An aspartate on a helix of the target, small ribosomal subunit protein uS8c, stands out in a binding site otherwise made of strands and loops. Its carboxylate offers hydrogen bonds, while aromatic and aliphatic side chains across the site offer surface for packing. The binder is a nanobody.

Target sequence: MIYDKISDMLCRIRNAQLVKHESVHVFNTIQTRKISAILKKEGYIESFSVSPKSEKILEIRLKYLGTQKKPCITNLKRLSWPGLRFYSKYKDIPPVLNGMGVVIVSTSKGLMTDREARANKVGGELVCSIW

Starting nanobody: QVQLVESGGGMVQPGGSLRLSCAASGFTYSYTIDSWVRRAPGKGPEWVSYITSNGGSIDYADSVKGRFTISRDNAKNTLYLQMNSLKPEDTALYYCARLGFTDRRGRDPIWGQGTQVTVSS

Backbone model:
């Protein structure tokens, strides 16, 4: 109950970036695939695919900037937990880095960014933020 | 260090009223989403209401609309829940919770220990 696969995914990405690994393995779930798709679309990761060794594993290729290989993702923060969920209307979702970052929102229309939630005029659960 | 302390719970007859308070102390955020969440015996958490710190928005669960009113006193850093027309199904442990943000970042959510509300004849 306390342990959740989204929090595990975020932790693994953070740890892999600290040591500058090219890729990281996370559990393959509907939610982790959708989050990976958002990260790819927003330019935070290079790519993702299901591991050829196991369908239960998602491989994420991490993205680094410049010759010093600075991670593209500066921070990942879990906002809601399984035991405590924060809900808001689309208007009340706070911008991260004045809109340069992303809040992932779980809505009746699926997981999406805070910008997409505003465009669709839907609220939902605040899952995590990335910048 | 941020702490939330709830008070104002108790026993009340159906149809009665209670006012819950949630005093916040410690670090001040530039923006918060403050919530009341309740947990009835043997059940998981149920979101009740939220209010934003900038006064921009309030919302309620359908089960409490028209009966409960959330409010905030920013000078006292205190969150309130006025509960009117209480029903036996409102019996629960009520928690306040805060999701706070500084200029550019979210913080881990915090919540208090809860205050018990019991509605019975």
């Amino acid at each position: 109950m306390i342990y959740d696969k989204i929090s595990d995914m975020l932790c693994r990405i953070r740890n892999a970036q600290l040591v500058k690994h090219e890729s990281v393995h996370v559990f393959n779930t509907i939610q982790t695939r959708k989050i990976s798709a958002i990260l790819k679309k927003e330019g935070y990761i290079e790519s993702f695919s299901v591991s050829p060794k196991s369908e239960k594993i998602l491989e994420i290729r991490l993205k680094y900037l410049g010759t010093q290989k600075k991670p593209c993702i500066t921070n990942l923060k879990r906002l809601s937990w399984p035991g405590l969920r924060f809900y808001s209307k689309y208007k009340d979702i706070p911008p991260v880095l004045n809109g340069m970052g992303v809040v992932i929102v779980s809505t009746s229309k699926g997981l999406m960014t805070d910008r997409e939630a505003r465009a669709n005029k839907v609220g939902g659960e605040l899952v995590c933020s990335i910048w | 260090q941020v702490q939330l302390v709830e008070s104002g719970g108790g026993m009340v007859q159906p149809g009665g009223s209670l006012r819950l308070s949630c005093a916040a102390s410690g670090f001040t955020y530039s923006y918060t989403i403050d919530s009341w969440v309740r947990r009835a015996p043997g059940k998981g958490p149920e979101w009740v209401s939220y209010i934003t710190s900038n006064g921009g928005s309030i919302d309620y669960a359908d089960s409490v609309k028209g009966r409960f009113t959330i409010s905030r006193d920013n000078a006292k850093n205190t969150l309130y829940l006025q509960m009117n027309s209480l029903k036996p199904e409102d019996t629960a442990l009520y928690y306040c919770a805060r999701l706070g943000f500084t200029d550019r970042r979210g913080r881990d959510p915090i919540w208090g220990q809860g205050t018990q509300v019991t509605v019975s004849s």

Every structure and every effect on binding described here is computed, not measured. Numbering runs sequentially along each chain and follows no antibody scheme.

In the starting model that aspartate, target D92, accepts hydrogen bonds from Y50 and S57 of the binder's CDR2. CDR3 lies across target L79, F86 and P94, and the framework covers target G83, L84 and Y87. Each candidate makes substitutions in the parent, meaning the best nanobody so far.

We begin with Y50R. The tyrosine packs against target Y87, S88 and D92, and hydrogen bonds to D92 and the K89 backbone. The substitution is predicted to weaken binding. No reliable pose emerges, so we can only infer that a charge complementary to the aspartate does not make up for the ring and its hydroxyl.

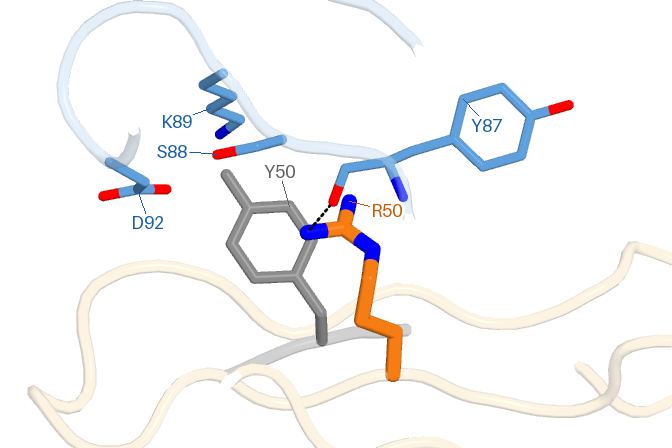
Y50R beside target Y87, S88, K89 and D92, with the old side chain in gray, the new one in orange and target residues in blue. These views use one predicted model apiece and draw its polar contacts as dashes; a bond that most other predictions lack is treated as absent in the text.

Now take I33L+R104V. In CDR1, I33 grazes target F86, Y87, S88, D92 and L126, while R104 in CDR3 brushes target V96 and L97. The result is a predicted gain, and this candidate becomes the parent. L33 keeps the same light contacts, V104 stays near target L97, and framework R39 gains a hydrogen bond to the backbone of target G83. The nanobody may sit a little differently, but neither substitution can be credited alone.

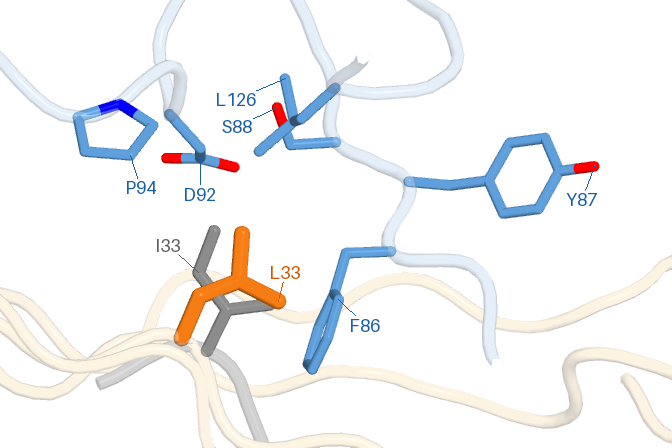
I33L among target F86, Y87, S88, D92, P94 and L126.

Y50K+L99V changes the tyrosine beside target D92 together with a CDR3 leucine that rests on target L79 and F86. A large loss is predicted, and the complex cannot be modelled with confidence. Lysine lacks the ring and valine has less reach than leucine, so packing may suffer in both places.

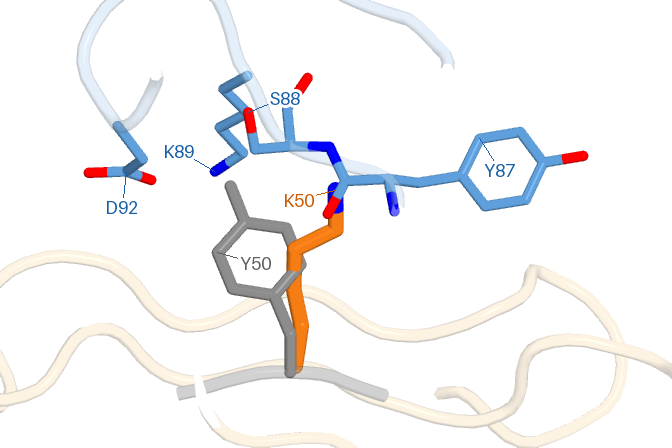
Y50K, overlaid on the parent's pose, with target Y87, S88, K89 and D92.

L33I+T52S restores isoleucine where L33 lightly meets the target's F86 to S88 strand, and trims a threonine that packs against target D92. The pair is predicted to be strongly deleterious. With no dependable pose, the cause could be the altered branching at 33, the missing methyl group at 52, or both.

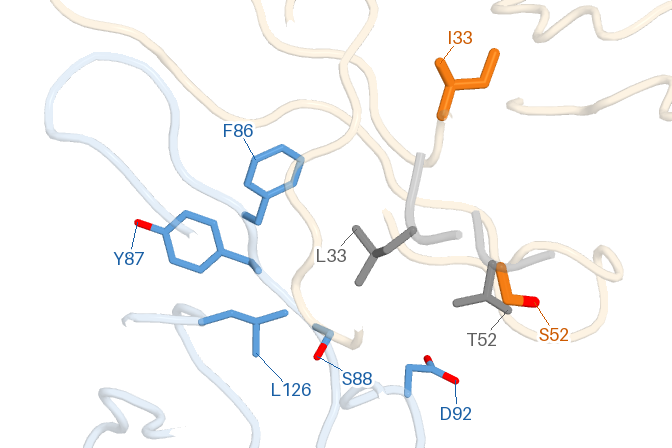
L33I+T52S, overlaid on the parent's pose, with target F86, Y87, S88, D92 and L126.

Consider S57T+D59G, both in CDR2. S57 hydrogen bonds to target D92, and D59 lies against target K89. This is a predicted loss, and the binder's placement is uncertain. Threonine may hold its hydroxyl less suitably, while glycine removes an acidic side chain from beside a lysine.

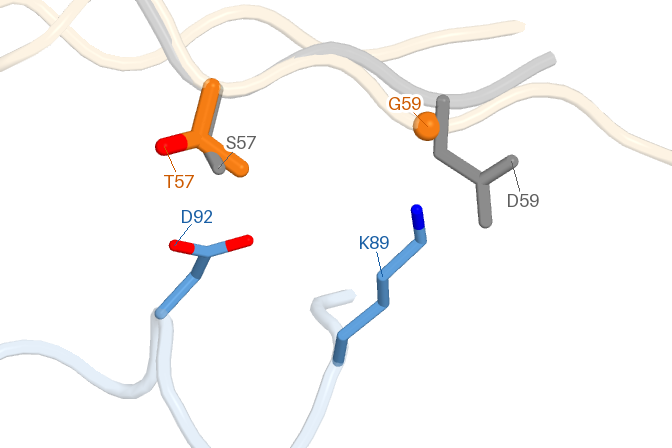
S57T+D59G with target K89 and D92.

In S35G+S57R, one serine only skims target F86 and the other is the hydrogen bond partner of target D92. Binding is predicted to weaken sharply. There is no trustworthy pose to inspect, though arginine could be too long for the space at 57 and glycine could loosen the end of CDR1.

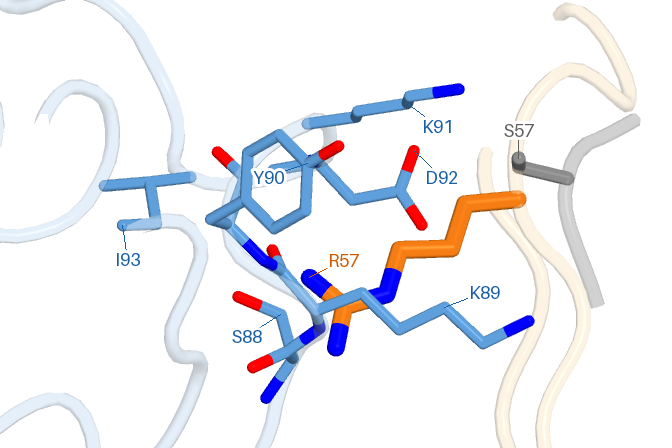
S57R, overlaid on the parent's pose, with target S88 through I93.

L99I exchanges the leucine on target L79 and F86 for its isomer. It is predicted to be deleterious, and no convincing pose results. Since size and hydrophobicity hardly change, shape is the likely issue: isoleucine branches next to the backbone, whereas leucine carries its fork one carbon farther out.

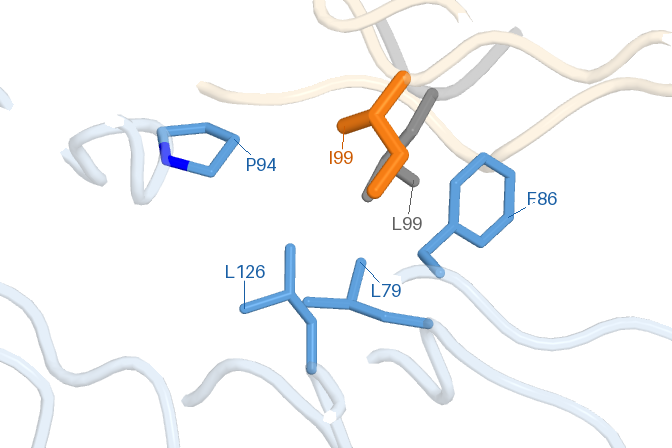
L99I with target L79, F86, P94 and L126.

R107V replaces a CDR3 arginine that has no consistent contact with the target. The predicted gain is large, and the substitution is carried forward. V107 packs against target L79 and W131. Elsewhere, binder L99 reaches target L126, and binder Y95 takes over from A97 against target L84. A compact nonpolar side chain probably suits this leucine and tryptophan surface much better than a long charged one.

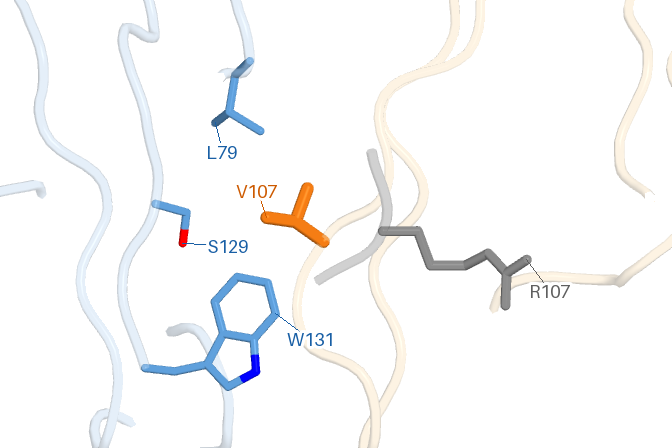
R107V, with the earlier binder overlaid on the new pose, beside target L79, S129 and W131.

V107S puts a hydroxyl where the valine meets target L79 and W131. Here the prediction is a loss. Serine only grazes target K77 and L79, and the new contacts of binder Y95 and L99 disappear, although binder Y31 picks up target P95. This suggests that valine's own packing matters, beyond the mere removal of arginine.

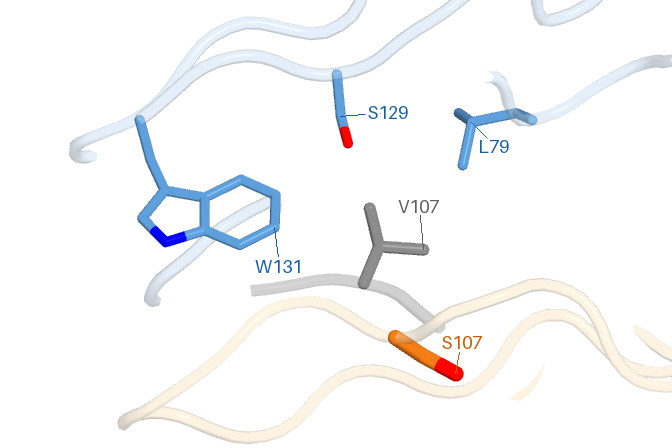
V107S with target L79, S129 and W131.

D59K+G106R alters the aspartate against target K89 and a glycine lying close to target V96, L97 and W131. It is predicted to weaken binding greatly. K59 still meets target K89, now pairing like charges. R106 only brushes target W131, and binder V107 loses its packing there, while binder L33 gains target S88. Repulsion and a disturbed CDR3 are both plausible causes.

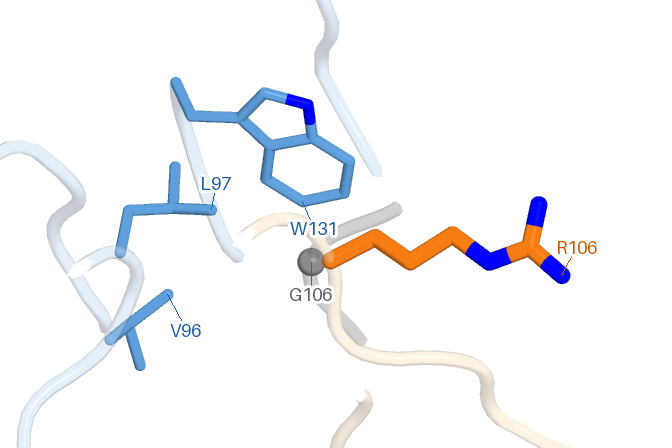
G106R with target V96, L97 and W131.

Turn to R98E+L99Y. R98 has marginal contact with target F86, and L99 sits against target L79, F86 and L126. The candidate brings a large predicted loss and yields no reliable complex. Tyrosine may be too bulky for the leucine's place, and the charge reversal may unsettle the base of CDR3.

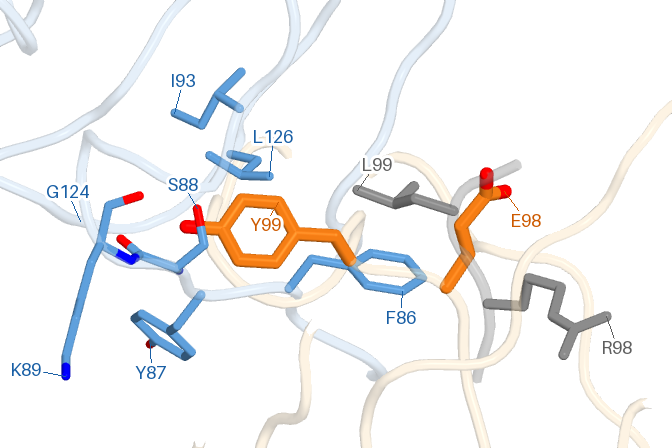
R98E+L99Y, overlaid on the parent's pose, with target F86 through K89, I93, G124 and L126.

L33H+V107S makes two nonpolar residues polar: the leucine loosely facing the target's F86 to S88 strand, and the valine on target L79 and W131. The combination is predicted to be highly deleterious. Yet H33 hydrogen bonds to the backbone of target Y87 and packs against target S88 and P94, while S107 bonds to target S129 and makes a backbone hydrogen bond with target K77. Binder L99 loses target L126. The contacts alone do not explain the outcome; perhaps the new bonds fail to repay the cost of stripping water from polar groups.

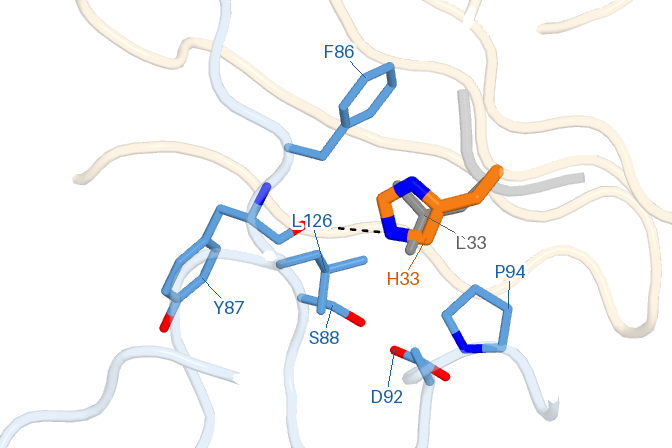
L33H among target F86, Y87, S88, D92, P94 and L126.

Y50M places a flexible nonpolar chain where tyrosine engages target Y87, S88, K89 and D92. A large predicted loss follows. Methionine makes only glancing contact with target D92, and binder D59 leaves target K89. Binder V107 trades target W131 for V96 and K77, and binder L33 gains target S88. As with arginine and lysine, the likely deficit is tyrosine's ability to pack and hydrogen bond at once.

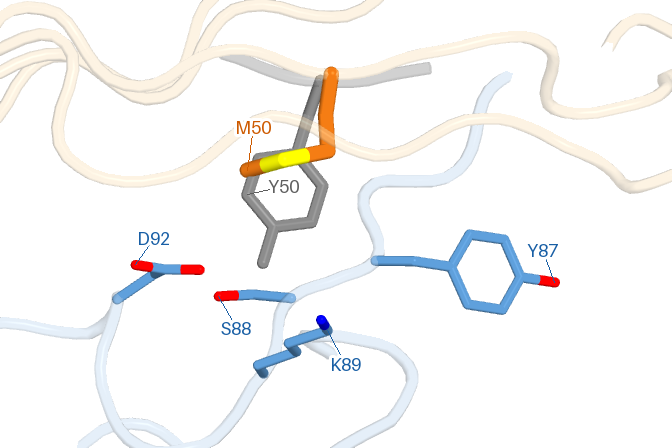
Y50M with target Y87, S88, K89 and D92.

T102I+R105Y concerns peripheral CDR3 residues, both just touching target L97, with R105 also near target W131. Binding is predicted to be much weaker. Y105 packs against both of those target residues, but I102 has no stable contact, binder V107 loses target W131, and binder L99 loses target L126. The new ring may win its contacts at the expense of more useful ones, though the isoleucine could also contribute.

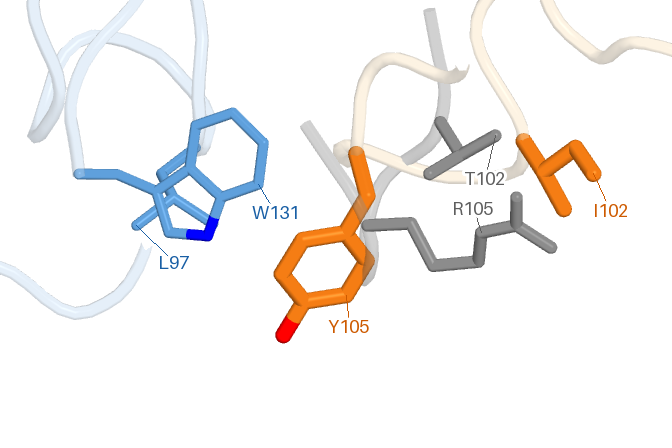
T102I+R105Y with target L97 and W131.

In F101I+G106A, the phenylalanine covers target P94 and V96, and the glycine skims target V96, L97 and W131. The outcome is a predicted loss. I101 retains only target P94, and the contacts of A106 remain faint. Binder Y95, L99 and V107 lose target L84, L126 and L79 respectively, which new packing by binder A97 and R105 apparently does not offset.

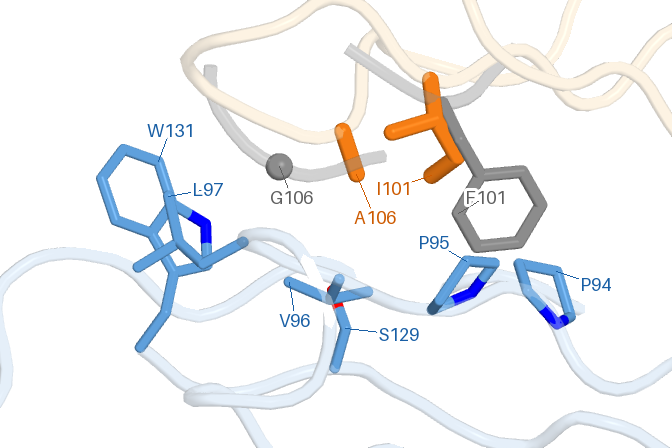
F101I+G106A with target P94 through L97, S129 and W131.

F101S changes only the phenylalanine on target P94 and V96. It is predicted to weaken binding severely. Serine finds no lasting contact, binder Y31 lets go of target D92 and P94, and binder L99 leaves target L79, despite added packing by binder T32, L33 and A97. The ring therefore seems both to cover the target loop and to hold its neighbors in position.

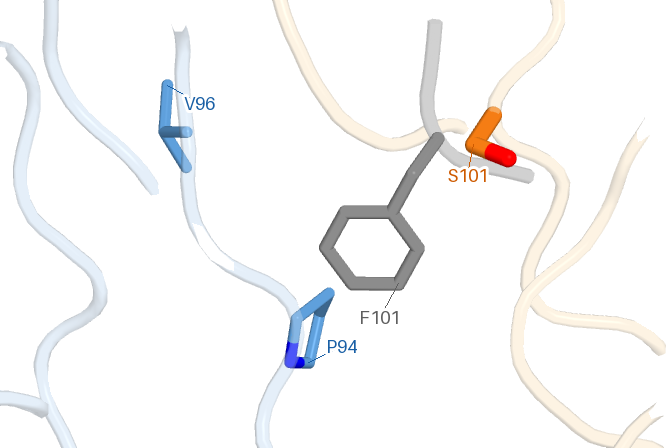
F101S with target P94 and V96.

T102D+V104R puts charges on two CDR3 residues that lightly touch target L97, returning position 104 to its starting arginine. The pair is predicted to strengthen binding and is kept. Both new side chains still only graze target L97, so the contacts do not explain the gain. Charged residues may simply suit an exposed part of the loop.

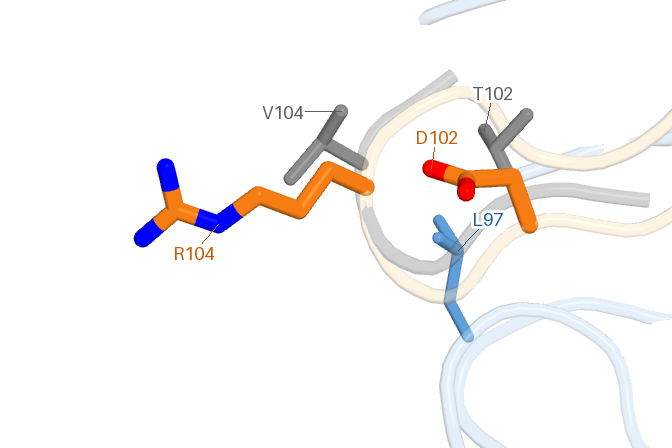
T102D+V104R with target L97.

That candidate is the best overall, differing from the start by I33L+T102D+R107V. It represents a large predicted gain over the starting nanobody, although confidence in its modelled interface is only moderate.

Final nanobody: QVQLVESGGGMVQPGGSLRLSCAASGFTYSYTLDSWVRRAPGKGPEWVSYITSNGGSIDYADSVKGRFTISRDNAKNTLYLQMNSLKPEDTALYYCARLGFDDRRGVDPIWGQGTQVTVSS

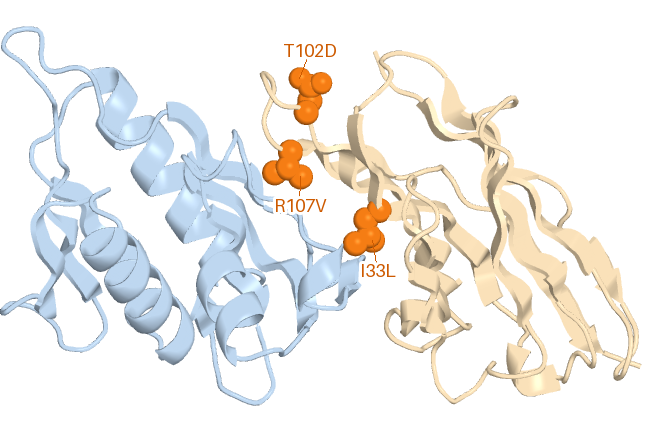
The final complex, with the target in pale blue, the binder in pale orange and the side chains of I33L+T102D+R107V as orange spheres.

The predictions favor a binder that joins a polar grip on target D92 to close nonpolar packing nearby. In CDR2 this means tyrosine at 50, supplying both a ring and a hydroxyl. They also favor keeping binder T52 and S57 by the aspartate, D59 by target K89 and L33 by target S88, though these positions are varied only in pairs. CDR3 does best with leucine at 99 against target L79, F86 and L126, phenylalanine at 101 over target P94 and V96, and a compact hydrophobe, valine, at 107 against target L79 and W131. The salt bridge from binder D108 to target K77 and the framework contacts around target G83 and L84 complete the modelled interface, but go untested.

Charge is accommodated at binder positions 102 and 104, on the rim. What the predictions discourage is replacing the aromatic rings at 50 and 101, reshaping the leucine at 99, making 107 polar, or adding bulk at 105 and 106, which in paired substitutions accompanies the loss of valine's packing against target W131.